Interviewer: The target is the sulfur carrier protein ThiS from Vibrio caribbeanicus: MTLEKHLSSRVSERVDNNTVNILLNGESRQVHQNSSLYTLVKQEKLIDRGVVIAINNQIIPHHQWEQKLMVEGDNISIFQAIAGG

The starting design is a 92-residue minibinder: SNPSSLYVRVYPFPNLGSGGALKIVRILLNAADQDDIDYDLMRGMAEYFVRRLSKRERREVIREIREKLKKVKNPKGRKYLEKVLEKVEKLQ

Here is the predicted structure of the unmutated complex.
């Protein structure tokens, strides 16, 4: 067993203690424990008009984003409608 | 697109891939059972993505909408589903 493997394993454990793993549109993402959907929207630099968020196939209305905490294993989908023409 | 075009961006940047539009349509259809939903926004998004479905996928969506219509209690959700169904049927 190499030292690199051992160190990598220890880093993973520390990250797991303070983060939760989610899927965001099919891609794995780690977010800080107790992070809300609103925090995610800000981190992704989304304009919060025309944005739809679903967790585990259920739409989360905009007024709930600040209080909706992400938990381990959440499957999150984000779509944004942009008027064009 | 038409003069009232709606463009939808999927995050993170987006390859819908095979079956991706169908997955999104199914999420949008689930909104019919929920309260506090902007059904005009949901309908616009659903109509956008049903155009991206294959003929087979649209047949699946038609069947799924008809099943949901049997159970939906929310009048606004029912009307939303009816409008999406009408759109998908026209595309067939």
């Amino acid at each position: 067993m190499t030292l690199e493997k051992h160190l990598s394993s220890r880093v993973s454990e520390r990250v797991d203690n303070n983060t939760v793993n989610i899927l965001l549109n099919g891609e794995s993402r780690q977010v800080h424990q107790n992070s809300s959907l609103y925090t995610l929207v800000k981190q992704e630099k989304l304009i919060d008009r025309g944005v739809v968020i679903a967790i585990n196939n259920q739409i989360i209305p905009h007024h709930q984003w600040e209080q909706k905490l992400m938990v381990e294993g959440d499957n999150i989908s984000i779509f944004q409608a942009i008027a064009g023409g | 697109s038409n003069p009232s075009s709606l463009y939808v961006r999927v995050y993170p940047f987006p390859n819908l891939g095979s079956g991706g539009a169908l997955k999104i349509v199914r999420i949008l259809l689930n909104a019919a059972d929920q309260d506090d939903i902007d059904y005009d926004l949901m309908r616009g998004m659903a109509e956008y993505f049903v155009r991206r479905l294959s003929k087979r996928e649209r047949r699946e969506v038609i069947r799924e909408i008809r099943e949901k219509l049997k159970k939906v209690k929310n009048p606004k959700g029912r009307k939303y589903l009816e409008k999406v169904l009408e759109k998908v049927e026209k595309l067939q």

Where do they meet?

Designer: The binder's first strand pairs, backbone to backbone, with the target's stretch from Ile78 to Gly84. Its first two helices and the loop between them cover the target's Val52, Ile59 and Phe79. Every structure and outcome here is a computational prediction, with no assay behind it. Each variant is built on, and compared with, the best design so far, the template.

Interviewer: Does the binder's Ser5His variant bind less or more avidly?

Designer: About equally avidly, by prediction, so it isn't kept. Ser5, in a loop, makes a backbone hydrogen bond with target Gly84. Histidine loses it and only grazes target Ala83 and Gly84, which suggests the bond is dispensable.

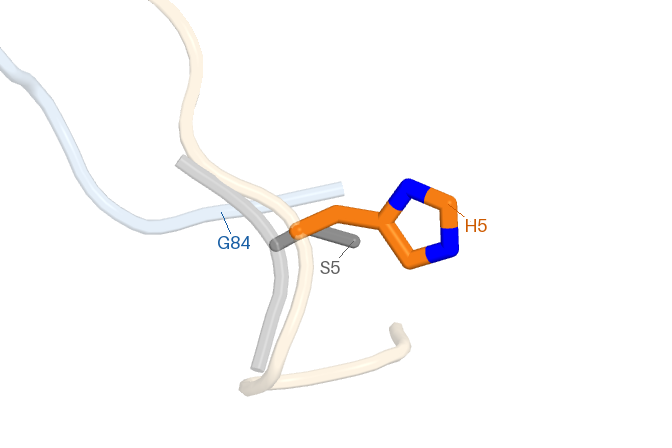
Ser5His near target Gly84, with the old side chain gray, the new one orange and the target blue. Each close-up shows one of several predicted models, with close polar atoms joined by dashes; some don't hold up in repeat predictions, and the text doesn't count them.

Interviewer: Is Leu6Ile + Leu28Phe a favourable change?

Designer: Yes, it is predicted to be favourable, and becomes the template. Strand position 6 touches target Ala81 either way. In the first helix, Leu28 has no steady contact, whereas phenylalanine reaches target Ile59 and Phe79. Binder Phe49 now meets that same Phe79. An aromatic cluster plausibly explains the gain, though neither edit is tested alone.

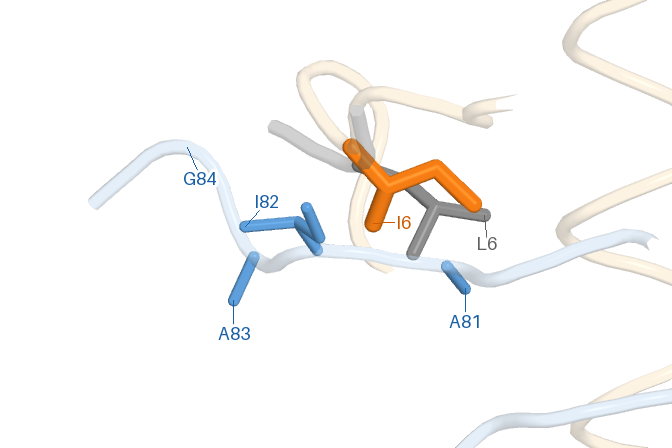
Leu6Ile beside target Ala81, Ile82, Ala83 and Gly84.

Interviewer: Pick the word for binding with Arg9Asn + Phe49Leu: stronger or weaker?

Designer: Neither; it is modelled as about equal, and the template stays. Asn9 keeps the strand's backbone bond to target Gln80 and its contact with target Ile82. Leu49, in the second helix, lets go of target Phe79, while binder Phe28 gains target Val52, perhaps compensating.

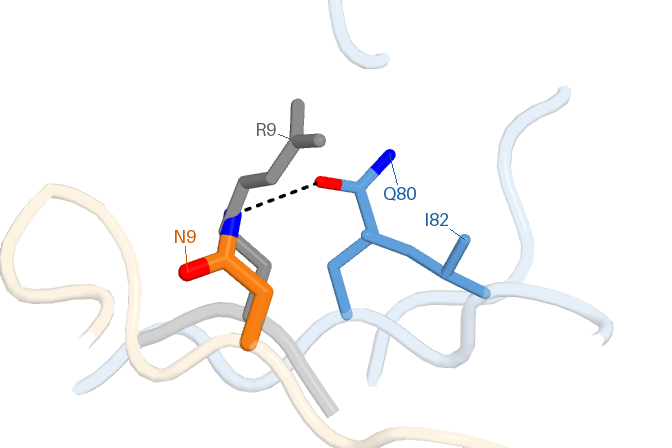
Arg9Asn beside target Gln80 and Ile82.

Interviewer: Does Pro12Asn + Phe28Ile make the binder less effective?

Designer: Yes, less effective in the prediction, so both are dropped. Loop position 12 trades packing against target Leu24 and Asn25 for a hydrogen bond to target Glu27. The shorter Ile28 has no steady contact, and binder Phe49 loses target Phe79. The new bond apparently cannot repay the lost packing.

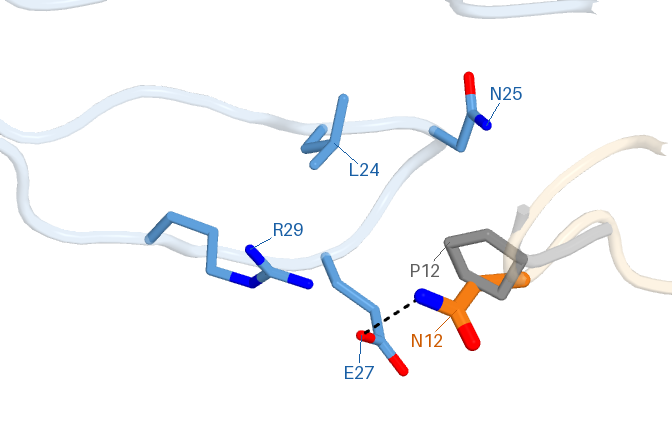
Pro12Asn with target Leu24, Asn25, Glu27 and Arg29.

Interviewer: Your verdict on Phe28Leu + Ile37Lys: tighter, looser or the same?

Designer: Looser, as computed, so the template stands. Leu28 loses target Phe79 and only brushes target Ile59. In the loop between the helices, Lys37 also gives up that isoleucine and just skims target His62. Both edits uncover hydrophobic surface, so either could be responsible.

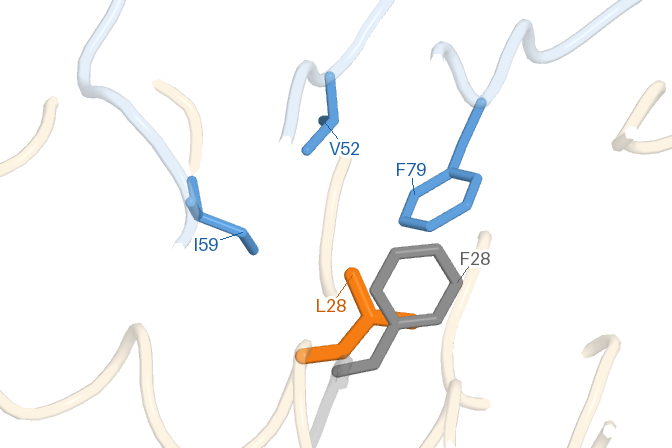
Phe28Leu with target Val52, Ile59 and Phe79.

Interviewer: Is Ile6Arg + Gln34Leu a poorer binder than the template?

Designer: No, it is predicted to be about equivalent, and isn't adopted. Arg6 loses target Ala81. Loop position 34 swaps a hydrogen bond to the backbone of target Ile59 for packing against that residue, while binder Ile37 moves from it to target Pro61. These exchanges may offset one another.

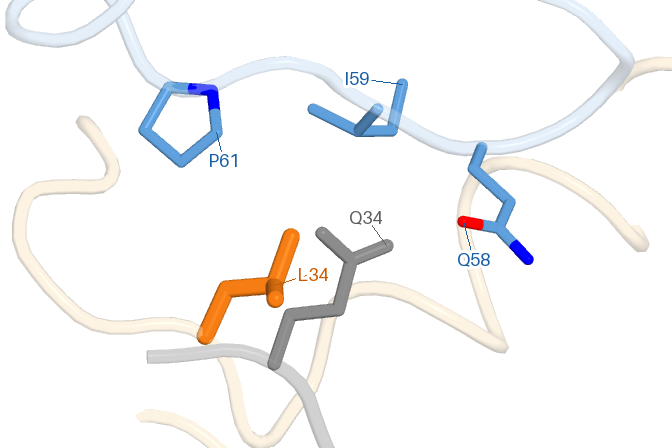
Gln34Leu with target Gln58, Ile59 and Pro61.

Interviewer: Does Asp36Gln bind less or more avidly?

Designer: About equally in the model, so Asp36 stays. This loop aspartate rests against target Pro61 and His63. Glutamine loses the proline and hydrogen-bonds to the histidine. Such a bond may add little because water competes for both partners.

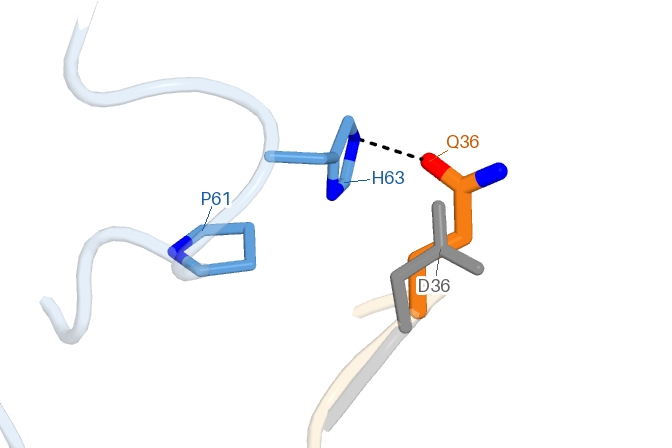
Asp36Gln beside target Pro61 and His63.

Interviewer: Is Leu41Glu + Phe49Glu favourable?

Designer: No, it is predicted to be unfavourable, and is discarded. Leu41, in the second helix, covers target Gly50 and Val52; glutamate keeps only the valine. Glu49 loses target Phe79, and binder Phe28 loses target Ile59. Charges probably suit this nonpolar patch poorly.

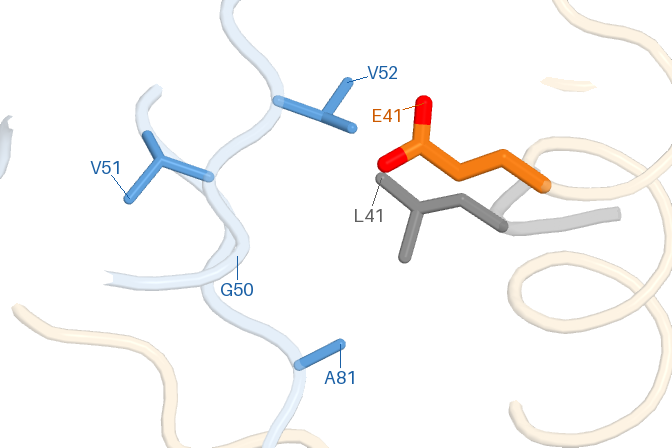
Leu41Glu with target Gly50, Val51, Val52 and Ala81.

Interviewer: Stronger or weaker with Tyr11Trp + Phe28Asn?

Designer: Far weaker, by prediction, and neither is kept. In the template, loop residue Tyr11 hydrogen-bonds through its backbone to target Asn25, and Phe28 lies against target Ile59 and Phe79. The variant cannot be placed reliably, so there are no new contacts to read. A polar residue in the aromatic cluster could be the cause, as could the bulkier tryptophan.

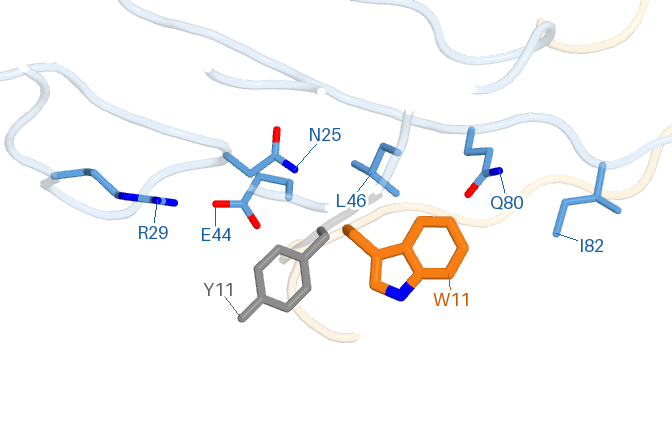
Tyr11Trp with target Asn25, Arg29, Glu44, Leu46, Gln80 and Ile82.

Interviewer: Does Ile37Glu + Met45Phe make binding less effective?

Designer: No, it is computed to be about as effective, and the template is unchanged. Glu37 loses target Ile59. In the second helix, Phe45 covers target Val52, Phe79, Gln80 and Ala81, as methionine does. The binder shifts, losing backbone bonds to target Gly84, Ile82 and Gln80. The contacts don't explain why that is tolerated.

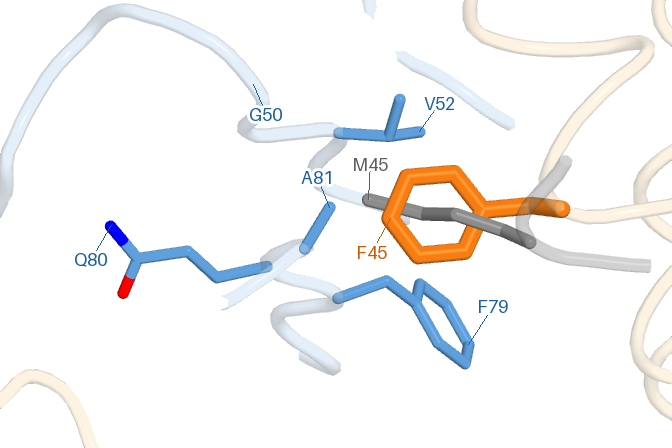
Met45Phe with target Gly50, Val52, Phe79, Gln80 and Ala81.

Interviewer: Tighter, looser or the same with Ala31Val + Leu41Ile?

Designer: Far looser in the model, so both go. Position 31, in the first helix, still touches target Ile59, but binder Gln34 and Ile37 lose their hold on it. Ile41 keeps target Gly50 and loses target Val52. Both new side chains branch near the backbone, which helices tend to dislike, and the valine may crowd the neighbouring loop.

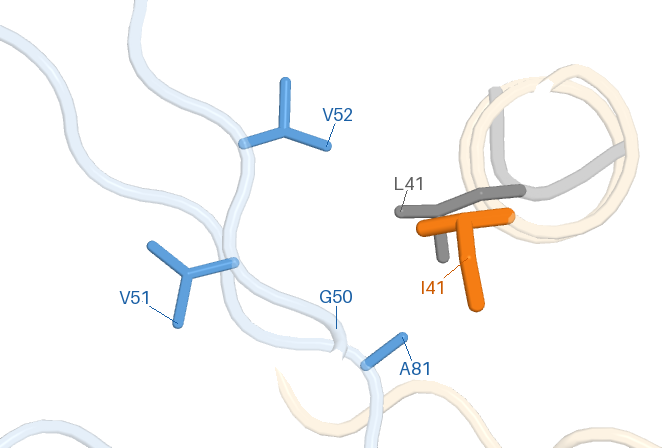
Leu41Ile with target Gly50, Val51, Val52 and Ala81.

Interviewer: Is Arg9Asn + Val88Ala a poorer binder?

Designer: No, it is predicted to be a better one, and becomes the template. Asn9 keeps the backbone bond to target Gln80 and trades packing against target Ile82 for another hydrogen bond to that glutamine. Binder Tyr11 gains target Leu24, and the bond to target Asn25 passes to binder Phe13. Position 88, in the fourth helix, has no steady contact either way. Since Arg9Asn is neutral alongside Phe49Leu, neither edit can claim the credit.

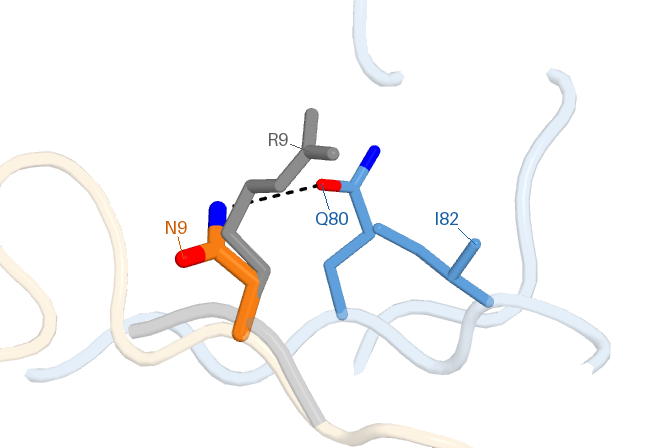
Arg9Asn with target Gln80 and Ile82.

Interviewer: Does Asn9Arg + Phe28Asp bind less or more avidly?

Designer: Far less avidly, by prediction, so the template holds. No dependable arrangement emerges to compare with Asn9's bonds to target Gln80 or Phe28's packing. Arg9 is tolerated in earlier templates, so suspicion falls on aspartate, a charge facing target Ile59 and Phe79.

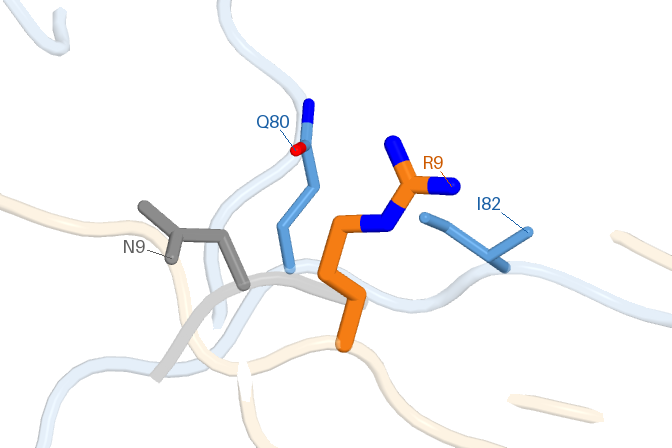
Asn9Arg with target Gln80 and Ile82.

Interviewer: Is Leu41Ala favourable?

Designer: No, it is modelled as highly unfavourable, and leucine stays. Alanine touches target Gly50 but loses target Val52, and binder Tyr7 and Tyr11 lose packing too. Leucine's nonpolar reach seems to help seat the whole binder.

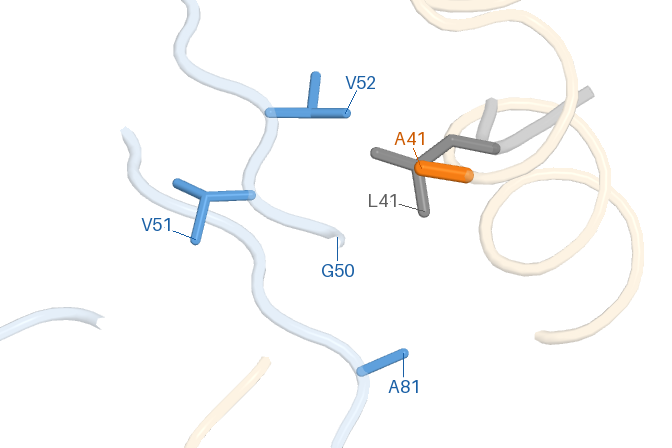
Leu41Ala with target Gly50, Val51, Val52 and Ala81.

Interviewer: Stronger or weaker with Ile24Leu?

Designer: Weaker, as computed, so isoleucine remains. Either residue meets target Phe79 from the first helix, but with leucine, binder Phe49 loses that ring and binder Phe13 loses its bond to target Asn25. Shape here may matter for positioning the neighbours.

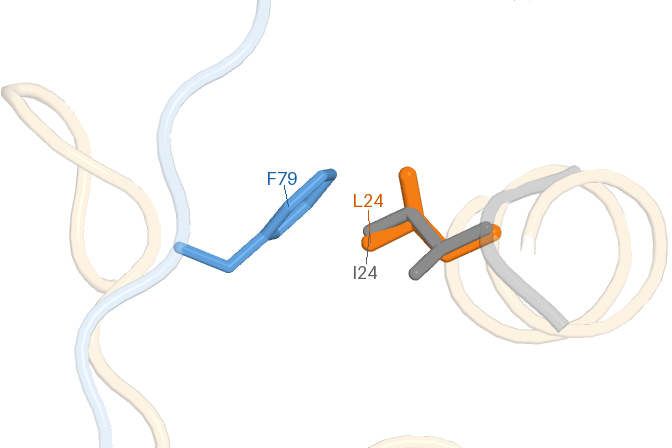
Ile24Leu beside target Phe79.

Interviewer: Does Ile37Leu make the binder less effective?

Designer: No, more effective by prediction, and it becomes the template. Leucine keeps target Ile59 and adds target Pro61, although binder Asp36 loses that proline and binder Phe13 its bond to target Asn25. Branching farther from the backbone probably lets leucine span both nonpolar residues.

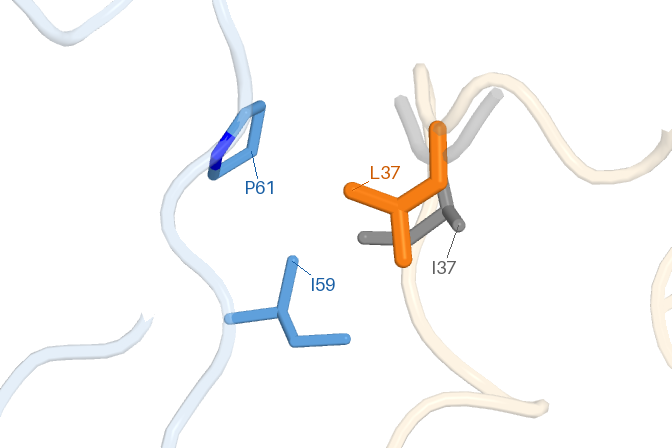
Ile37Leu with target Ile59 and Pro61.

Interviewer: Your verdict on Phe28Met + Met42Arg: tighter, looser or the same?

Designer: Far looser in the prediction, and neither is kept. Met28 retains target Val52 and Phe79 but loses target Ile59, and binder Phe49 leaves the cluster. Arg42, in the second helix, touches target Ile59 as methionine does, but brings a charge. The missing ring, the charge or both may be to blame.

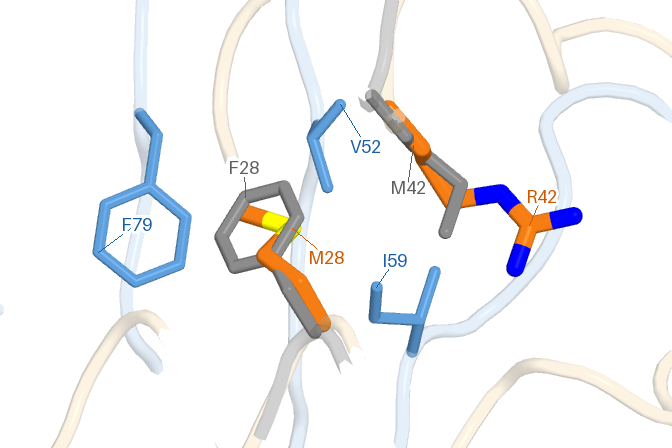
Phe28Met + Met42Arg with target Val52, Ile59 and Phe79.

Interviewer: Which design is best overall?

Designer: The one carrying Leu6Ile + Arg9Asn + Leu28Phe + Ile37Leu + Val88Ala, predicted to bind far better than the start, with a confidently modelled interface: SNPSSIYVNVYPFPNLGSGGALKIVRIFLNAADQDDLDYDLMRGMAEYFVRRLSKRERREVIREIREKLKKVKNPKGRKYLEKVLEKAEKLQ

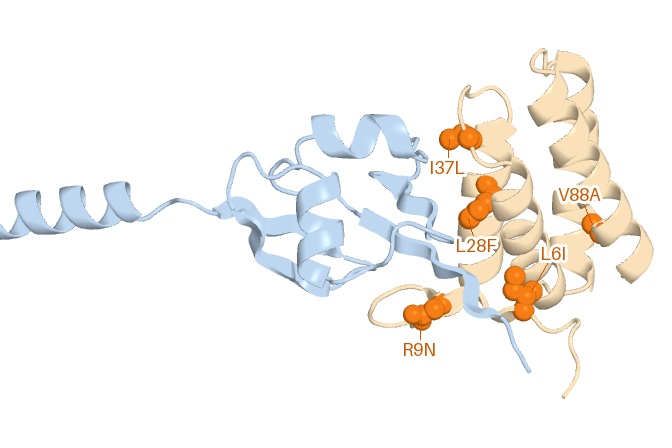
The whole final complex, with the target pale blue, the binder pale orange and side chains that differ from the start as orange spheres.

Interviewer: What does this target want from a binder?

Designer: The predictions favour a paired strand beside a closely fitted hydrophobic face. Binder positions 5, 7, 9 and 11 make backbone bonds to target Gly84, Ile82, Gln80 and Ile78, with some freedom of side chain at 5, 6 and 9.

Over target Val52, Ile59 and Phe79, they favour phenylalanine at binder position 28: every variant replacing it fares worse, though each carries a second edit. Single edits support isoleucine at 24, leucine at 41 and leucine at 37, which also reaches target Pro61. Binder Ala31, Met42, Met45 and Phe49 complete that face, while loop positions 34 and 36 look forgiving.

The predictions argue against polar or charged residues in the middle of this patch, against shortening Leu41, and against treating leucine and isoleucine as interchangeable.